Biochemist: How does this 68-residue minibinder sit on its target, Dnd system-associated protein 4 from Methanosarcinaceae?

Target: MAVFTDDKYRIKRSKIYEDAMKDLINAQILKTYRDILVLSAAIGYANNRFRPIDKPAADGVLMQFFKSDDKNMMDLLAFIKTKDPTILFTADKYQYFEGYANGGFSILLKILDFVDMEDYASSVNRKETLISLYAHLITGDYVFDDDDFFE

Starting design: MSEEEYDEFIEELKFIANALIQLDAAKKNLPKEFYKKIIKKAMKRAEKSPVYADMFYEFLEKLYEEAN

Structural biologist: Mainly through its first helix. Binder Leu13, Leu20 and Ile21 rest on a largely hydrophobic surface formed by target helices, while binder Glu3, Asp7, Glu11 and Lys14 form salt bridges around target Lys31, Arg34 and Asp35. All structures here are models, and the binding effects are estimates that no experiment has tested.

Biochemist: What happens with F9L and L20Q together?

Structural biologist: Binder Phe9 touches target Leu130, and binder Leu20 lies against target Leu137 and Ile138. The pair is predicted to diminish binding, so the starting sequence remains the working design. No reliable pose emerges. Polar glutamine probably suits that greasy patch poorly, but either substitution could be responsible.

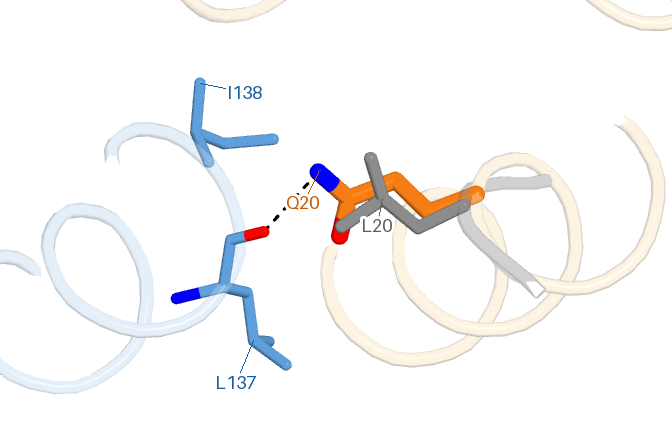
L20Q beside target Leu137 and Ile138, with the old side chain gray, the new one orange and target residues blue. Throughout, dashed lines are the polar contacts of just the one model drawn; only those that persist from model to model count as bonds in the text.

Biochemist: What about L13N?

Structural biologist: Binder Leu13 nestles among target Leu39, Leu133, Tyr134 and Leu137. Asparagine is predicted to destabilize the complex and is dropped. Its placement is uncertain, but burying an amide among these hydrophobic groups would likely cost hydrogen bonds to water without replacing them.

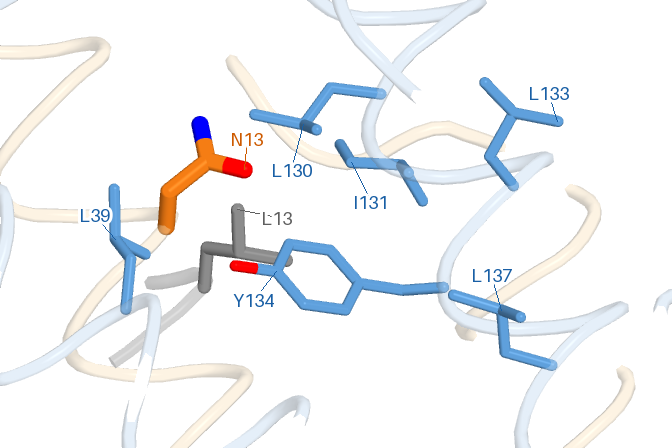
L13N among target Leu39, Leu133, Tyr134 and Leu137.

Biochemist: And I21V, further along that helix?

Structural biologist: Binder Ile21 contacts target Ala42, Tyr45, Met73, Leu76 and Leu77. This candidate is predicted to boost binding and becomes the working design. Valine still meets target Ala42, Leu76 and Leu77. Elsewhere, binder Glu3 gains a salt bridge to target Arg126, and binder Met55 reaches target Ile138. Shedding one carbon may let the helix settle better into a tight pocket.

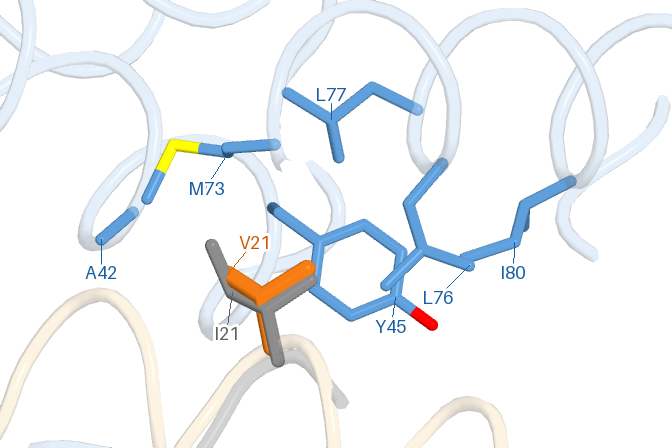
I21V facing target Ala42, Tyr45, Met73, Leu76 and Leu77.

Biochemist: How do M1I and E3D fare at the binder's amino terminus?

Structural biologist: Binder Met1 leans on target Lys127, and its backbone hydrogen-bonds to target Ser123. Binder Glu3 pairs with target Lys31 and Arg126. The combination is predicted to diminish binding and is set aside. Isoleucine only grazes target Ile131, and aspartate finds no lasting partner. The shorter acid may lack reach, though its effect isn't isolated.

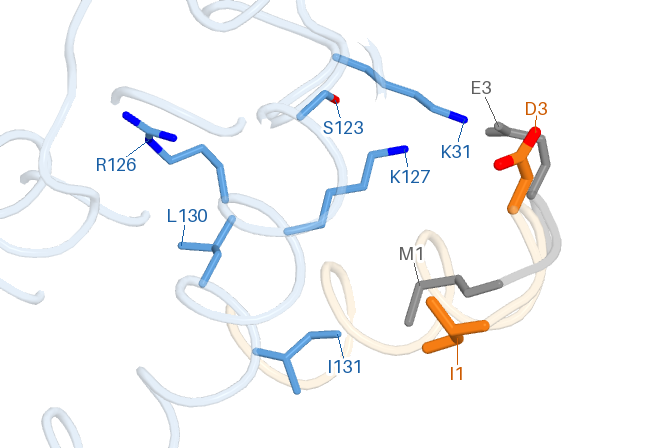
M1I and E3D near target Lys31, Ser123, Arg126, Lys127 and Ile131.

Biochemist: What of Y52I with F56Q?

Structural biologist: Tyr52, in a binder loop, contacts target Tyr134 and makes a backbone hydrogen bond with it. Phe56, on the binder's third helix, touches target Ile138. Changing both is predicted to destabilize the complex, so neither substitution stays. The binder cannot be placed reliably; losing aromatic cover over these target residues is one possible cause.

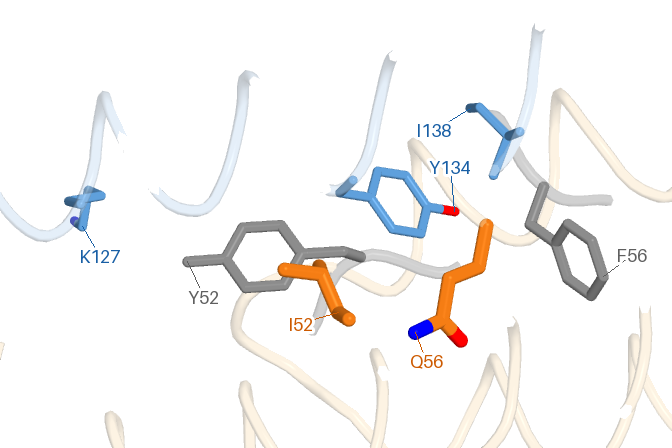
Y52I and F56Q with target Lys127, Tyr134 and Ile138.

Biochemist: Suppose F9I is combined with L13R?

Structural biologist: Binder Phe9 now meets target Leu130 and Tyr134, and binder Leu13 meets target Leu133, Tyr134 and Leu137. This candidate is predicted to diminish binding sharply and is discarded. There is no dependable pose. A charge in that hydrophobic site is the likely problem, consistent with L13N, although F9I may contribute.

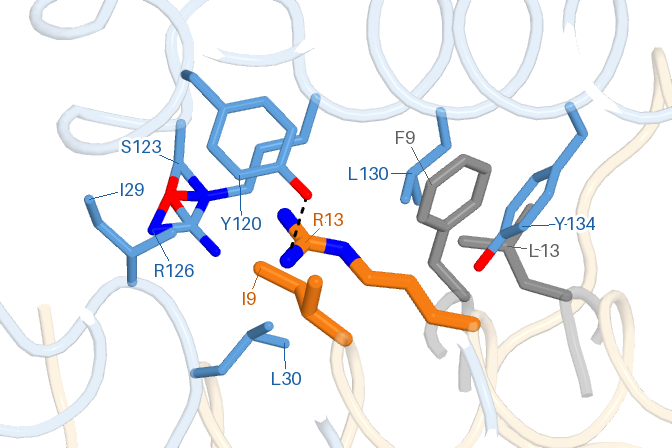
L13R and F9I with target Ile29, Leu30, Arg126, Leu130 and Tyr134.

Biochemist: What does A25K do?

Structural biologist: Binder Ala25, late in the first helix, sits against target Ile80. Lysine is predicted to destabilize the complex greatly, so alanine stays. The resulting arrangement is unclear, but a long, charged side chain probably fits badly against this nonpolar surface.

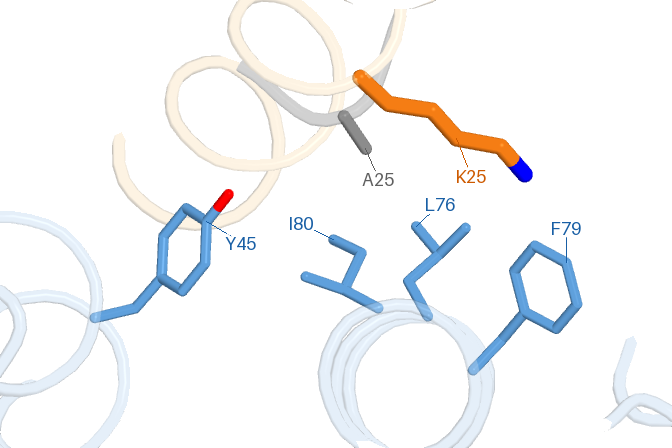
A25K near target Tyr45, Leu76, Phe79 and Ile80.

Biochemist: And I10S?

Structural biologist: Binder Ile10 rests against target Asp35. Serine is predicted to diminish binding and isn't kept. Without a trustworthy pose, I can only infer that so small a side chain covers too little of the target here.

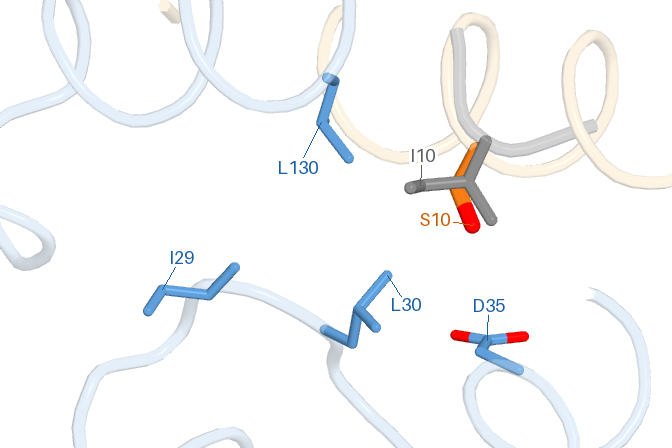
I10S beside target Ile29, Leu30, Asp35 and Leu130.

Biochemist: How about N18H?

Structural biologist: Binder Asn18, on the first helix, lies against target Asp69 and Met73. Histidine is predicted to boost binding substantially and joins Val21 in the working design. It keeps both contacts and adds a hydrogen bond to target Asp70. Binder Tyr6 also gains a hydrogen bond to the backbone of target Lys31, and binder Ile16 reaches target Leu137. The imidazole ring plausibly suits this mixed site by offering a donor to the acid and a flat face to methionine.

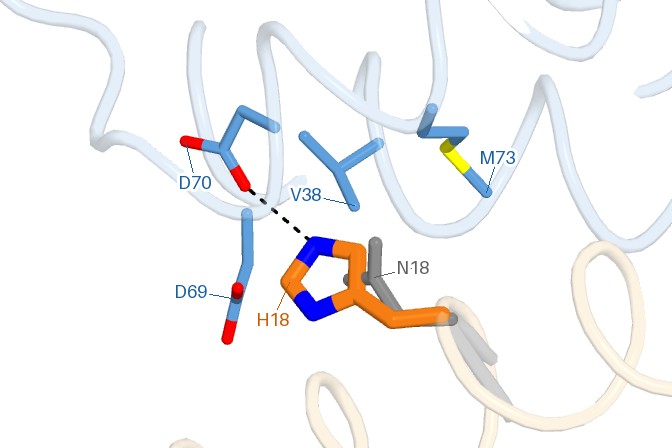
N18H beside target Val38, Asp69, Asp70 and Met73.

Biochemist: What follows from Y6E plus F9L?

Structural biologist: Binder Tyr6 hydrogen-bonds to the backbone of target Ile29 and Lys31 and also contacts target Arg126 and Leu130. Binder Phe9 covers target Leu130, Ile131 and Tyr134. The pair is predicted to destabilize the complex severely and is rejected. Glutamate retains only target Arg126, forming a salt bridge, and leucine only target Leu130. Contacts elsewhere disappear too. The new charge pair apparently cannot make up for the two rings.

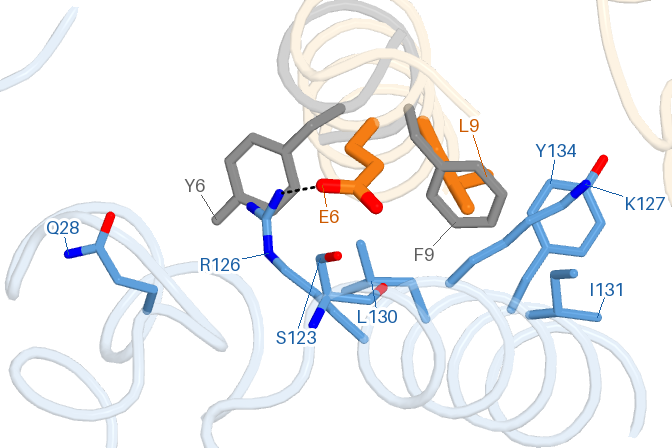
Y6E and F9L near target Arg126, Leu130, Ile131 and Tyr134.

Biochemist: And I10Y with F34E?

Structural biologist: Binder Ile10 now just brushes target Leu30, Asp35 and Leu130, while Phe34, on the binder's second helix, has no persistent target contact. This candidate is predicted to stabilize the complex, and both substitutions enter the working design. Tyrosine fits against target Ile29, Leu30, Lys31, Asp35 and Leu130, hydrogen-bonding to target Arg126 and the loop backbone at Gln28 and Ile29. Binder Tyr6 gives up its bonds to that loop, while binder Glu11 and Lys14 gain contact with target Arg34. Since binder Glu34 finds no steady target partner, tyrosine seems the likelier contributor, but no candidate separates them.

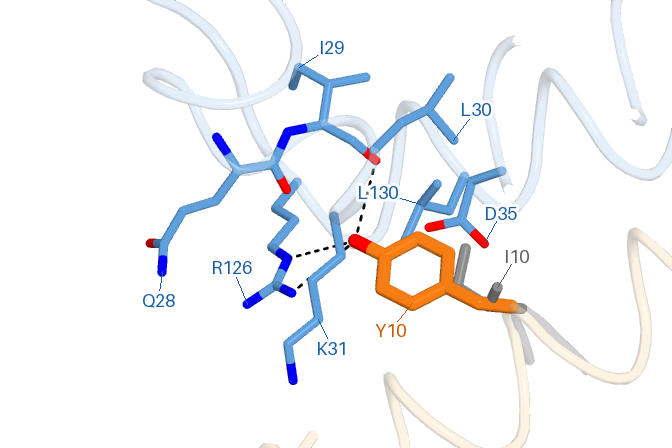
I10Y with target Gln28, Ile29, Leu30, Lys31, Asp35, Arg126 and Leu130.

Biochemist: What is the effect of A17R?

Structural biologist: Binder Ala17, midway along the interface, touches target Leu39. Arginine is predicted to diminish binding markedly, so the working design stands. No convincing pose is available; presumably the helix lies too close to the target here to admit a bulky, charged group.

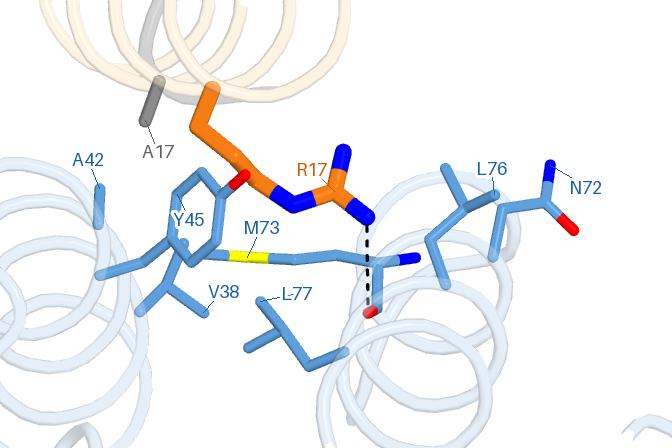
A17R with target Val38, Ala42, Tyr45, Met73 and Leu76.

Biochemist: What about Y6E alone?

Structural biologist: Binder Tyr6 now rests on target Arg126 and Leu130. By itself, glutamate is predicted to destabilize the complex greatly, and tyrosine is retained. The acid pairs with target Arg126 but leaves Leu130, and binder Glu3 loses its salt bridges. The ring seems valuable even without its earlier hydrogen bonds, and the new acid may compete with Glu3.

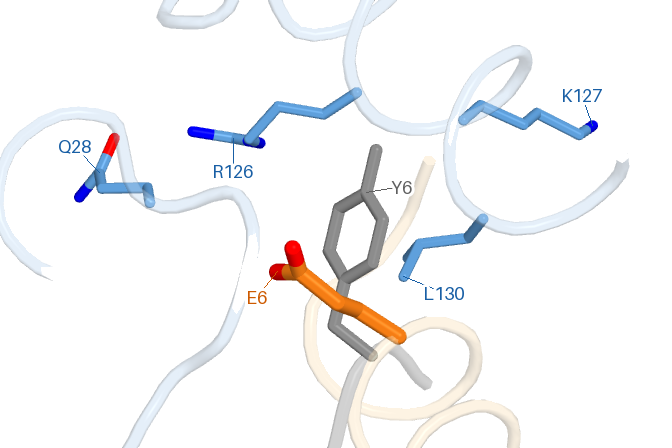
Y6E near target Gln28, Arg126, Lys127 and Leu130.

Biochemist: What if V21I restores the original residue?

Structural biologist: Binder Val21 currently contacts target Ala42, Tyr45, Met73, Leu76 and Leu77. The reversal is predicted to diminish binding strongly, so valine remains. Isoleucine keeps those neighbors except Tyr45, but binder Tyr10 loses its hydrogen bond to target Arg126, and binder Glu11 its salt bridge to target Arg34. Extra bulk may shift the helix and disturb distant contacts, in agreement with I21V.

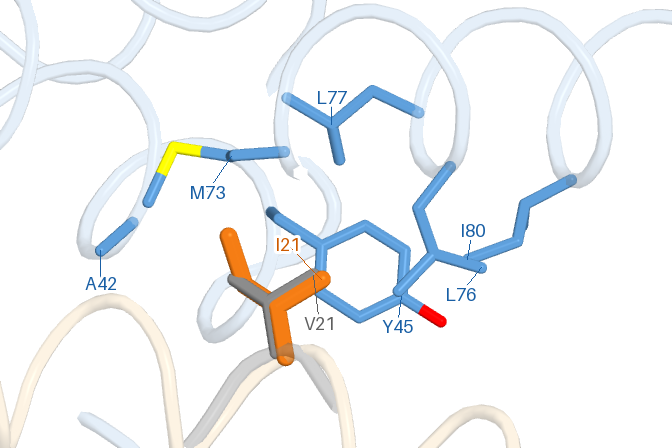
V21I among target Ala42, Tyr45, Met73, Leu76 and Leu77.

Biochemist: How does K14F fare?

Structural biologist: Binder Lys14 forms a salt bridge with target Asp35 and touches target Val38 and the similarly charged Arg34. Phenylalanine is predicted to destabilize the complex and isn't adopted. It contacts target Asp35, Val38 and Leu39, but the salt bridge goes, as does the one between binder Glu11 and target Arg34. Charge pairing probably matters more here than added hydrophobic surface.

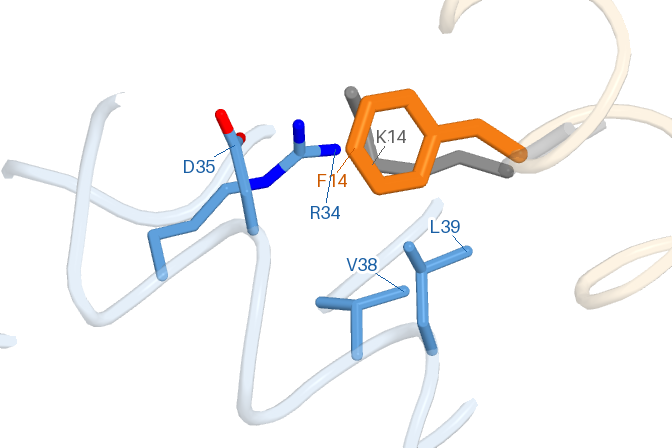
K14F beside target Arg34, Asp35, Val38 and Leu39.

Biochemist: And D7E together with Y52V?

Structural biologist: Binder Asp7 pairs with target Lys31, while binder Tyr52 no longer touches the target consistently. This candidate is predicted to diminish binding considerably and is set aside. Glutamate keeps the salt bridge, and valine contacts target Tyr134, with a backbone hydrogen bond. Those local contacts don't explain the result. Binder Glu3 and Tyr10 lose their bonds to target Arg126, which may matter, but neither substitution can be singled out.

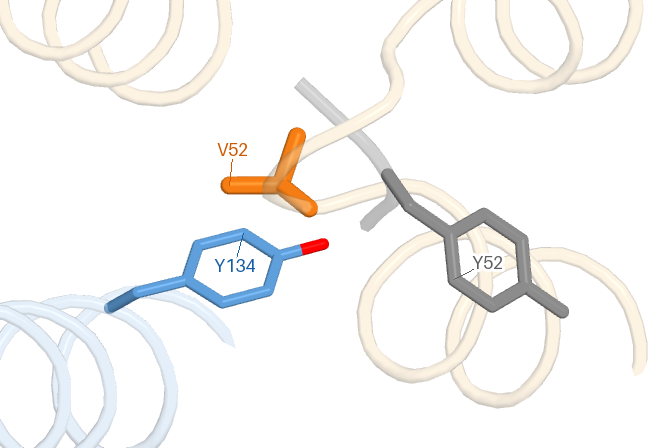
Y52V beside target Tyr134, with the old binder laid onto the new pose.

Biochemist: Which design comes out best overall?

Structural biologist: The one carrying I10Y, N18H, I21V and F34E. Together, these substitutions are predicted to boost binding greatly over the start, with a confidently modeled interface.

Final design: MSEEEYDEFYEELKFIAHALVQLDAAKKNLPKEEYKKIIKKAMKRAEKSPVYADMFYEFLEKLYEEAN

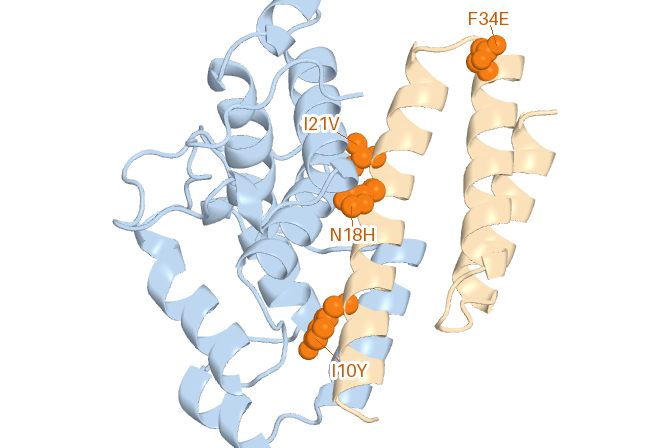
The final complex, with the target pale blue, the binder pale orange and the side chains changed by I10Y, N18H, I21V and F34E as orange spheres.

Biochemist: So what does this target want from a binder?

Structural biologist: The predictions favor a helix with a closely fitted nonpolar face: Leu13 against target Leu39 and Tyr134, small residues at binder positions 17 and 25, and valine over isoleucine at 21. Binder Phe9, Leu20 and Phe56 cover the target's Leu130 to Ile138 stretch, though the evidence for each comes only from paired substitutions.

Around that face, they favor aromatic and polar groups that reach specific partners. Binder Tyr6 lies on target Arg126 and Leu130, binder His18 hydrogen-bonds to target Asp70, and binder Tyr10 probably helps by engaging the target's loop backbone. Binder Glu3, Asp7 and Glu11 complement target Lys31, Arg34 and Arg126, while binder Lys14 pairs with target Asp35.

They disfavor polar or charged residues at binder position 13, long charged ones at 17 and 25, serine at 10, glutamate at 6, and trading the salt bridge at 14 for a hydrophobic ring.